Researcher: The target is a cupin from Alphaproteobacteria, possibly just one domain of the protein. How does a small binder cover a sheet of greasy side chains while satisfying the charges and backbone groups at its rim?

The target sequence is: MAEQQYAKSGKPLGPIGTTILFENEHIRVWDISLPPKGHQPLHEHHHPYLIVPVSEGTSVMRWEDGHERQLVDVPGEVKYREASGGPHELFNLEDTEFKSILVEIKSAGSPK

The starting 68-residue minibinder is: SSSEDEDEDEFTFDLSDPSSVAEAFERLSEAAKEGNTEKLVETAEELAEILAKNGGDDFLELLRRRRN

Co-folded model of the target and the binder:
């Protein structure tokens, strides 16, 4: 049964990524694919995660309070992020496709 | 608990350090450069095994200690 998720602000949340490639009780692996100049709607992480860029280029993370963080994506450069940043969205600034792999770490045996 | 402080919660791993975690991340990196989804999934399964054997909290603390 699919449930709509909402931010603390009351705004609806979209999925963490485009496609789930693998999942078990410890990790969930997402493909995140955006078209040129594409946009990933507001979403919120509840697990710490790894980002593994596949495409190169620039992108922007934007939080609900309006602050932004510009990212330089280097293929294969693994980054670690905590889940504590709150809801954000992602903008692909390139005229080429964006692709990254996101590995959620459901550590501490966290079913939640 | 200011959201501004959370911008420092991202870091890139130093893959030159020997460990099973660093080796797994290196394989993730190589699979990503090749665009090899099957290899990415295989390597993610290896990370899941590391988590199962070491406990999630211990694994996360290990990741945080390798911050550059």
């Amino acid at each position: 049964m699919a449930e709509q998720q909402y931010a603390k602000s009351g705004k609806p949340l979209g999925p963490i990524g485009t496609t789930i490639l693998f999942e078990n009780e410890h990790i969930r692996v997402w493909d995140i694919s955006l078209p040129p100049k594409g946009h990933q709607p507001l979403h919120e992480h509840h697990h710490p995660y790894l980002i593994v860029p596949v495409s190169e280029g620039t992108s922007v993370m934007r939080w609900e309070d309006g602050h932004e963080r510009q990212l330089v994506d280097v293929p294969g450069e693994v980054k670690y992020r905590e889940a504590s940043g709150g809801p954000h969205e992602l903008f692909n600034l390139e005229d080429t496709e964006f692709k990254s792999i996101l590995v959620e770490i459901k550590s501490a045996g966290s079913p939640k | 608990s200011s959201s501004e402080d959370e911008d420092e919660d991202e870091f890139t791993f130093d893959l030159s350090d020997p460990s099973s975690v660093a080796e797994a991340f290196e394989r993730l990196s190589e699979a990503a450069k090749e665009g090899n989804t099957e290899k990415l999934v295989e390597t993610a399964e290896e990370l899941a095994e590391i988590l199962a054997k070491n406990g999630g909290d211990d694994f996360l603390e290990l990741l945080r200690r390798r911050r550059n």

Modeller: It lays three helices against the sheet and pairs a loop with the edge strand. All structures here are computed, and every verdict on binding comes from a prediction of the interface, never a measurement. Each mutant carries substitutions in the binder and is compared with the reference, the best design so far.

Researcher: Take F13Y with V41A. Loop residue F13 rests on the target's L50, V78 and Y80, and V41, in helix 2, on its F22.

Modeller: The pair is predicted to be strongly deleterious, and no reliable pose emerges. Burying a hydroxyl may be costly, or alanine may leave a gap, but the effects cannot be separated.

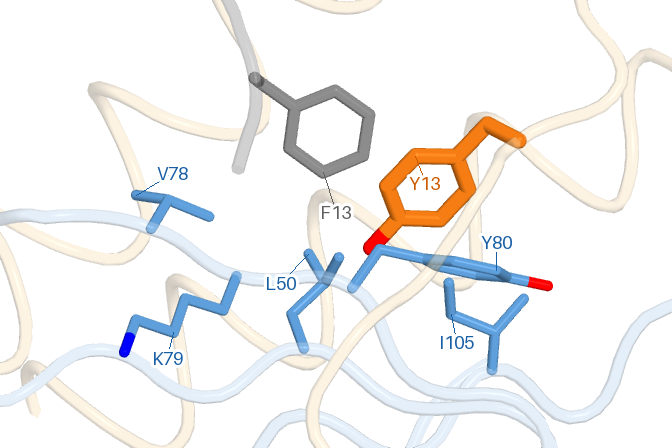
F13Y, overlaid on the reference pose near target L50, V78 and Y80, with the old side chain gray, the new one orange and target residues blue. Only one of the repeated predictions is pictured each time, with dashes for its possible hydrogen bonds; the discussion ignores those that don't recur across predictions.

Researcher: What about K33T and E45V? K33, in helix 1, lies against target P75 and G76, and E45, in helix 2, against target F22.

Modeller: Predicted binding diminishes sharply, leaving the placement uncertain. Both newcomers are short and beta-branched, so they may reach less far and suit a helix less well.

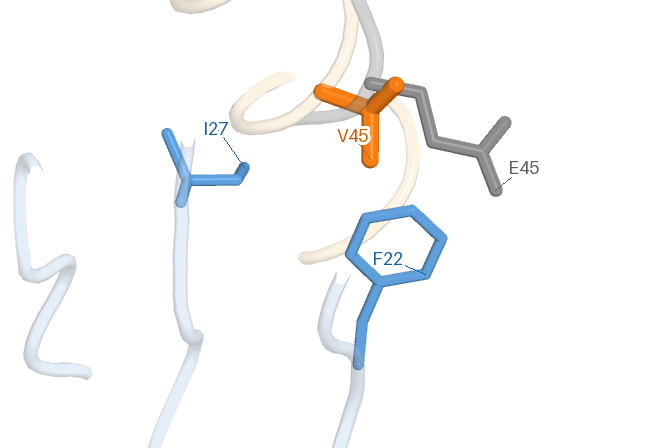
E45V beside target F22 and I27.

Researcher: And E45R with A48S? The glutamate touches target F22, and A48, a turn further along, touches target I27.

Modeller: These are predicted to boost binding, and the mutant becomes the reference. R45 still covers F22, while S48 keeps I27 and adds a hydrogen bond to target N24, although the binder's R64 loses its bond to target Y80. A small hydroxyl plausibly suits this polar border, and arginine can lie against a ring, so either could be responsible.

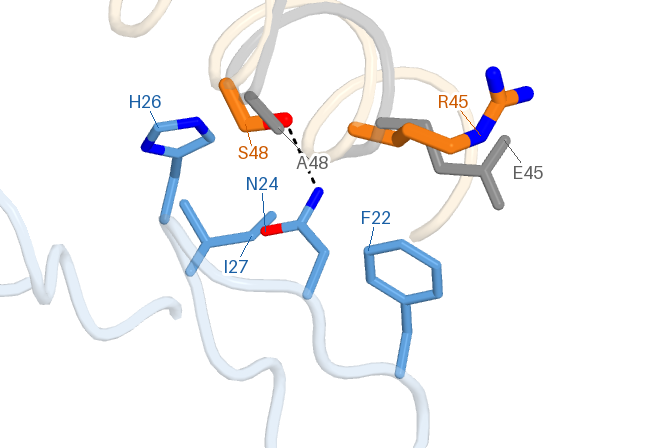
A48S and E45R with target F22, N24, H26 and I27.

Researcher: In helix 3, F59 grazes target I105 and L63 leans on target Y80. How do F59R and L63V fare?

Modeller: They are predicted to be highly deleterious, with no dependable bound arrangement. I suspect that a charge beside isoleucine, or a shorter side chain over tyrosine, spoils the nonpolar cover.

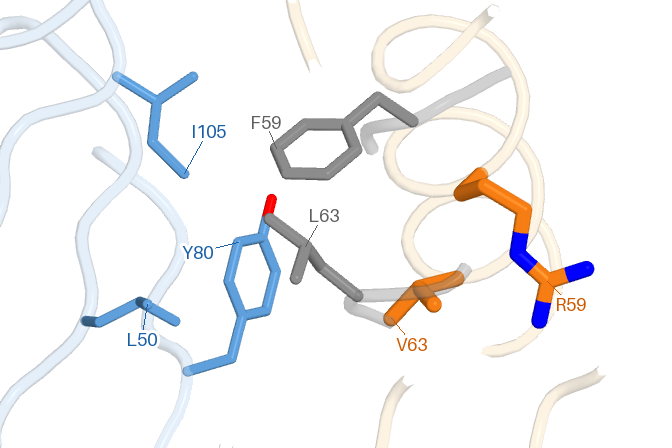
L63V and F59R, overlaid on the reference pose by target L50, Y80 and I105.

Researcher: Consider L28F and N68Q. L28, in helix 1, lightly meets target L50, V52 and V78, while terminal N68 has no lasting partner.

Modeller: The change is predicted to be neutral, so the reference stays. F28 settles on target V52, I101 and V103, and Q68 remains free. The binder's A32 and A44 gain contacts while its F25 and V41 lose some, suggesting that the ring merely redistributes the packing.

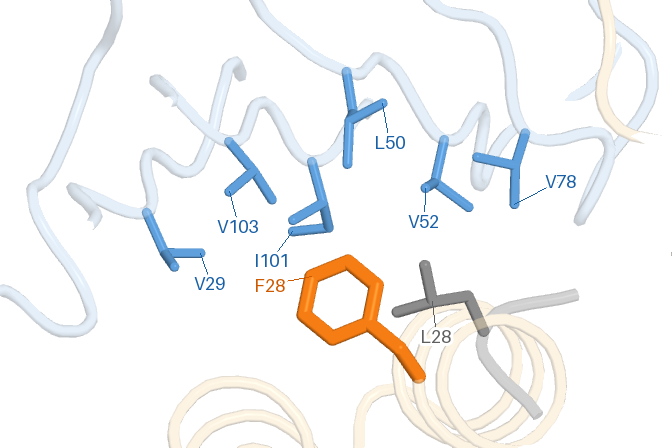
L28F among target L50, V52, V78, I101 and V103.

Researcher: What of T37E with A44K, both in helix 2? T37 brushes target L21 and K99, and A44 skims target I27, V29 and V103.

Modeller: Binding is predicted to diminish greatly, and the model cannot place the binder confidently. Glutamate might pair with K99, but lysine would bring bulk and charge into a hydrophobic patch.

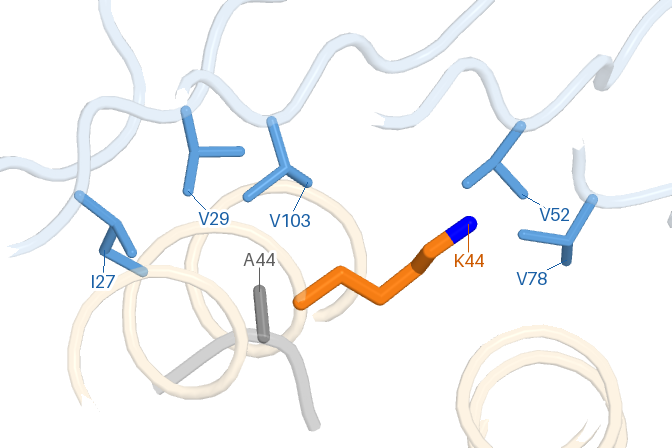
A44K, overlaid on the reference pose near target I27, V29 and V103.

Researcher: Suppose A44K, over that same patch, comes with L63R, replacing the leucine on target Y80.

Modeller: That too is predicted to be severely deleterious, without a trustworthy pose. The shared lysine is a suspect, though arginine also puts charge where leucine supplied nonpolar contact.

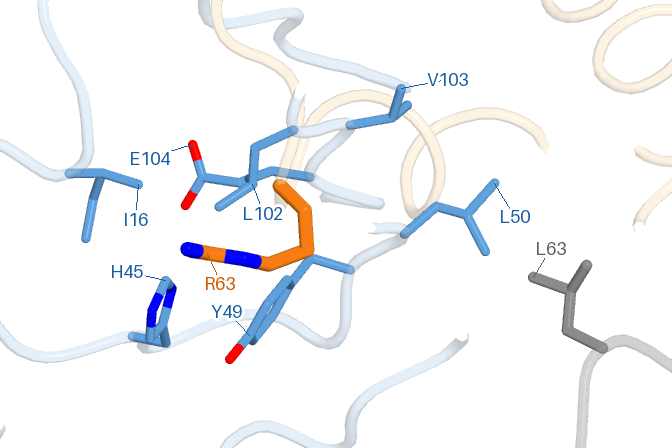
L63R, overlaid on the reference pose near target Y49, L50 and V103.

Researcher: Then A44W and N68I? The alanine just reaches target I27, V29 and V103, and the asparagine holds nothing steadily.

Modeller: A large drop in binding is predicted, and the pose is unresolved. Tryptophan is hydrophobic but probably too large. A lightly touching alanine can mark a place where the helix runs close to the sheet.

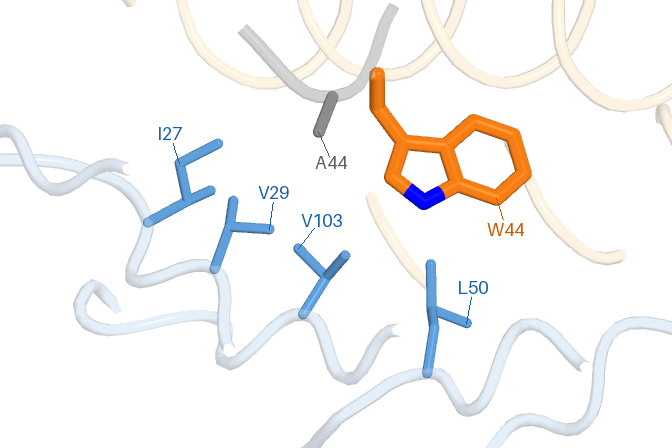
A44W with target I27, V29, L50 and V103.

Researcher: How about L51F with L63K? L51, in helix 2, has glancing contact with target H26 and I105, and L63 sits on target Y80.

Modeller: Together they are predicted to diminish binding steeply, and no convincing complex forms. The ring may crowd H26. Valine, arginine and lysine at binder position 63 all accompany large losses, hinting that leucine fits best, though none appears alone.

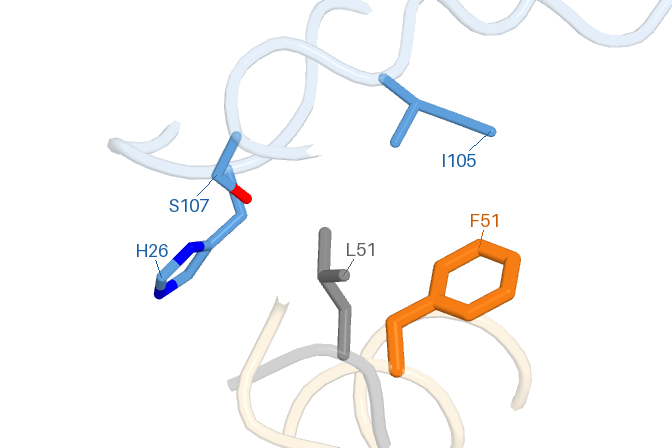
L51F, overlaid on the reference pose by target H26, I105 and S107.

Researcher: Take A32M and R64Y. A32, in helix 1, faintly touches target V52, P53, V54 and G76. R64, in helix 3, forms a salt bridge with target E82.

Modeller: This mutant is predicted to be very deleterious, and its position on the target is uncertain. Methionine may not fit so near the target's backbone, and tyrosine cannot supply the positive charge.

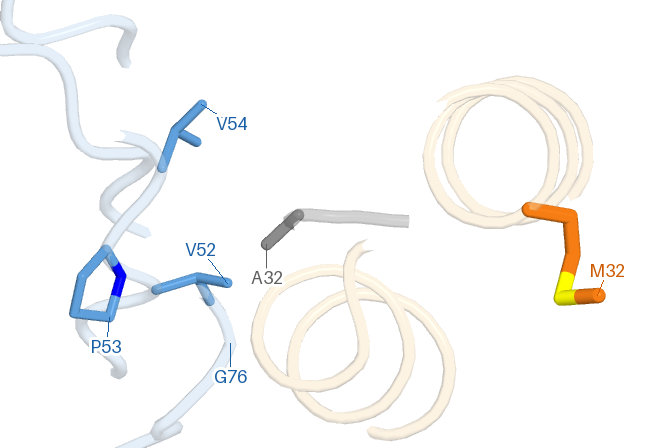
A32M, overlaid on the reference pose by target V52, P53, V54 and G76.

Researcher: And K33V with S48I? K33 contacts target P75, while S48 bonds to target N24 and rests on its I27.

Modeller: Expected binding diminishes heavily, with no settled pose. Isoleucine cannot keep that hydrogen bond and needs more room. Valine, like threonine earlier, may also be a poor stand-in for the long lysine.

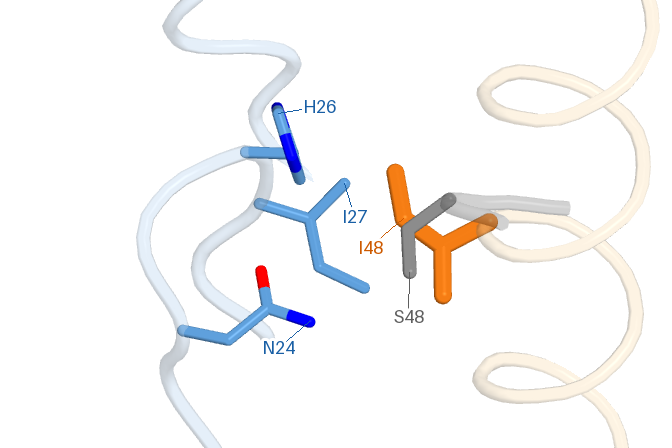
S48I, overlaid on the reference pose near target N24, H26 and I27.

Researcher: What happens with A44V and S48F, at the alanine facing target I27, V29 and V103 and the serine bonded to target N24?

Modeller: They are predicted to be strongly deleterious, and the docking is unreliable. Enlarging residues on successive turns could prop helix 2 off the sheet, and the hydroxyl goes as well.

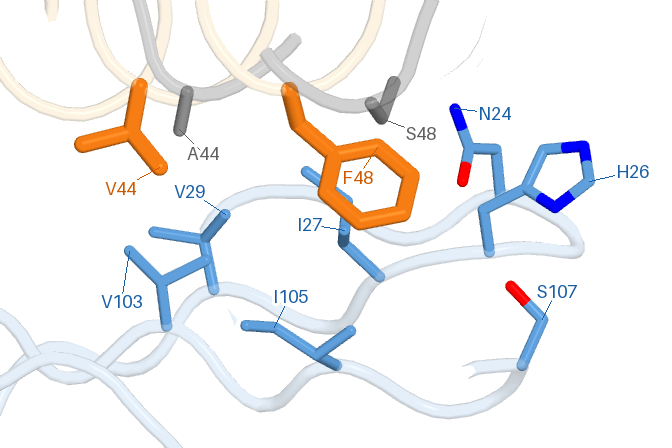
S48F and A44V, overlaid on the reference pose near target N24, I27, V29 and V103.

Researcher: Consider L40M with R64K. L40, in helix 2, lies on target I101, and R64 pairs with target E82.

Modeller: The combination is predicted to be beneficial and becomes the reference. M40 keeps I101 and extends to target V52 and V54, while K64 only skims target Y80 and E82. Methionine's flexible, unbranched chain may fill the hollow better, although lysine's share is unknown.

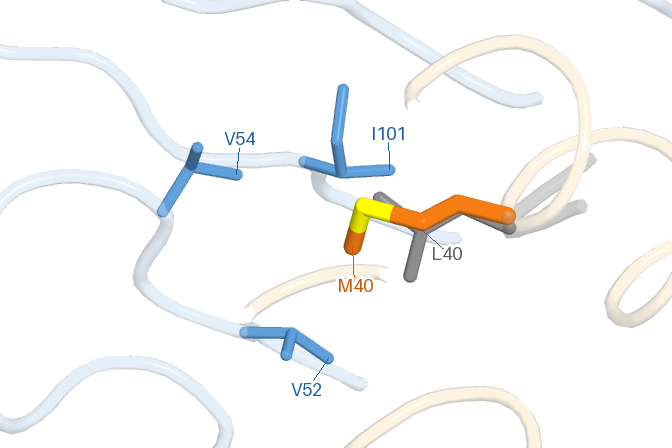
L40M with target V52, V54 and I101.

Researcher: What about M40L with R45K? M40 spans target V52, V54 and I101, and R45 covers target F22.

Modeller: Binding is predicted to diminish plainly. L40 retains only I101, while K45 stays on F22. Elsewhere the binder's L51 gains target I105 and its A44 loses target V103. Leucine's shorter reach is a likely cause, but losing arginine could contribute.

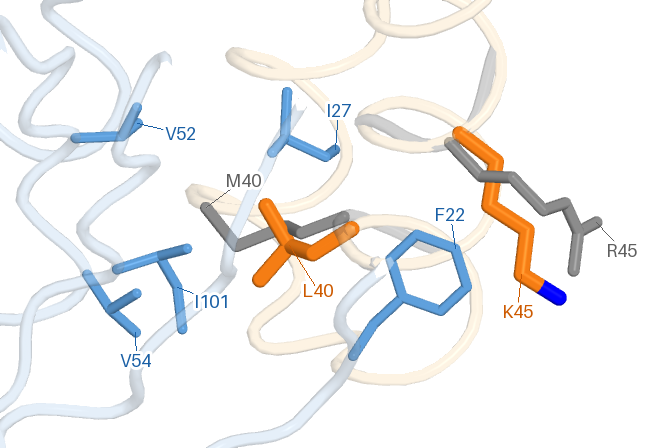
M40L and R45K with target F22, V52, V54 and I101.

Researcher: In helix 3, how do G56A and L60I fare? G56 has no regular target contact, and L60 rests on target Y80.

Modeller: They are predicted to boost binding, giving a new reference. A56 just reaches target S107, and I60 stays on Y80. Such similar contacts explain little, though alanine generally steadies a helix better than glycine.

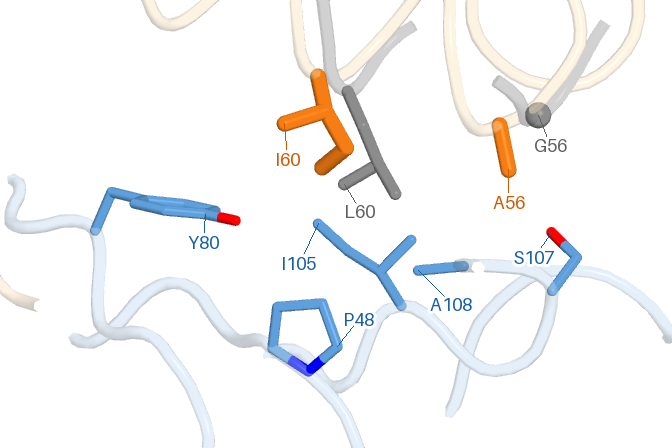
L60I and G56A near target P48, Y80, I105 and S107.

Researcher: And A32G with M40L? A32 grazes target V52, P53, V54 and G76, beside M40 on target V52, V54 and I101.

Modeller: Here the pair is predicted to be strongly deleterious. G32 keeps the light contacts and adds target P75, while L40 holds V52 and I101 but loses V54. Thinner packing and a floppier helix 1 may compound each other.

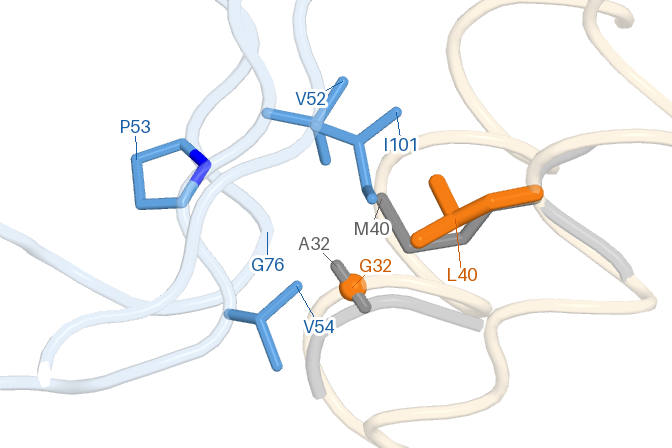
M40L and A32G with target V52, P53, V54, G76 and I101.

Researcher: Take S2L and F13V. S2, near the start of the chain, has no steady partner. F13 now touches target L50, V78, K79 and Y80.

Modeller: The predicted effect is neutral, and the reference stands. L2 reaches target R69. V13 touches only target V78 but forms a backbone hydrogen bond with it, while the binder's L28 loses V78. Valine favors strands, so better pairing may offset the missing ring.

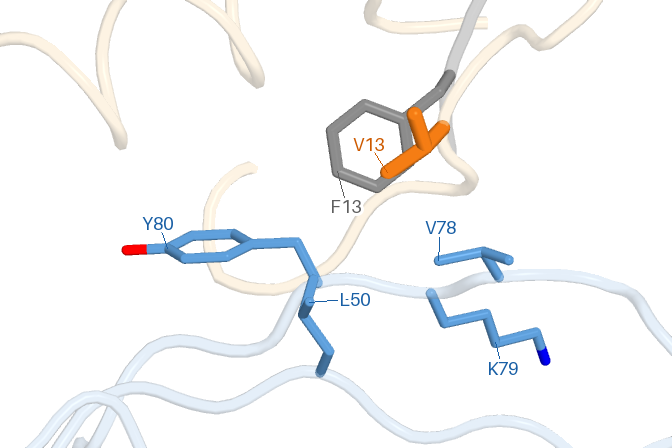
F13V with target L50, V78, K79 and Y80.

Researcher: Suppose F13V, at the same site, comes with D9E. Loop residue D9 lies against target E82, bonding backbone to backbone, and hydrogen-bonds to target S84.

Modeller: This is also predicted to be neutral, so neither is kept. V13 behaves as before, and L28 again loses target V78. E9 keeps the backbone bond but loses S84 and brings like charge near E82. The binder's E8 gains hydrogen bonds to target Y49 and R69 and contact with R81, perhaps compensating.

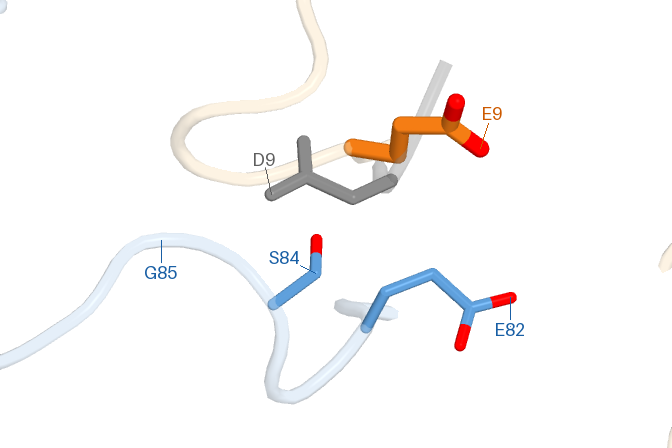
D9E beside target E82, S84 and G85.

Researcher: What of E8P with M40L? In the reference, loop residue E8 has no stable contact, and M40 covers target V52, V54 and I101.

Modeller: Predicted binding diminishes sharply. P8 stays unattached, and L40 keeps only I101. The binder's F13 gains a backbone bond to target V78 and its K33 meets target P75, while its L28 loses V78. Every return to leucine accompanies a loss, which points toward methionine's reach, though proline may also constrain the loop.

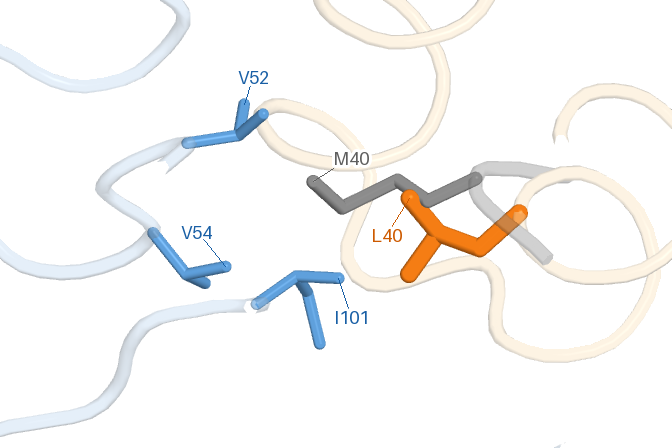
M40L with target V52, V54 and I101.

Researcher: Which design comes out best overall?

Modeller: The one carrying L40M, E45R, A48S, G56A, L60I and R64K. It is predicted to bind far better than the start, with a confidently modelled interface in which K64 forms a salt bridge with target E82.

Its sequence is: SSSEDEDEDEFTFDLSDPSSVAEAFERLSEAAKEGNTEKMVETARELSEILAKNGADDFIELLKRRRN

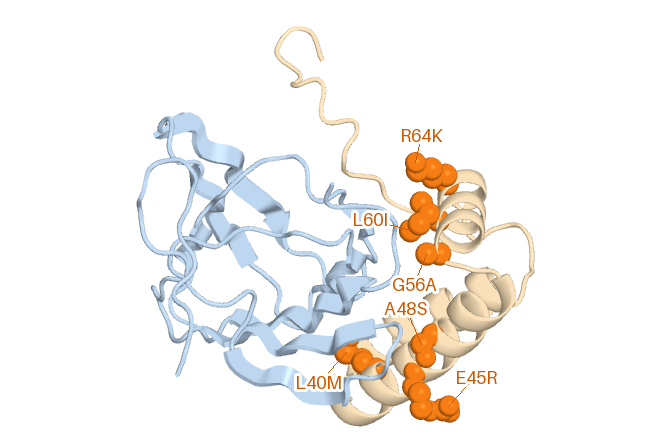
The final complex, with the target pale blue, the binder pale orange and side chains that differ from the start as orange spheres.

Researcher: So what does this target want from a binder?

Modeller: At the edge strand, the predictions favor backbone pairing of binder D9 and F11 with target E82 and Y80, and an acidic residue at binder position 10 facing target R69, K79 and R81.

Across the sheet they favor fitted hydrophobic side chains. Binder M40 reaches target V52, V54 and I101. Binder F13, F25 and L28 share the patch around target L50, V52 and V78, with some latitude for valine at 13 or phenylalanine at 28. Binder I60 and L63 cover target Y80, and L51 and F59 cover target I105.

At the rim they favor binder S48 bonding to target N24, the long R45 over target F22, and a positive residue at 64 near target E82.

The designs predicted to bind best keep alanine at binder positions 32 and 44, and avoid bulk at 48, charge at 44, 59 or 63, and beta-branching at 33 or 45. Because substitutions always come in pairs, each single-position preference remains an inference.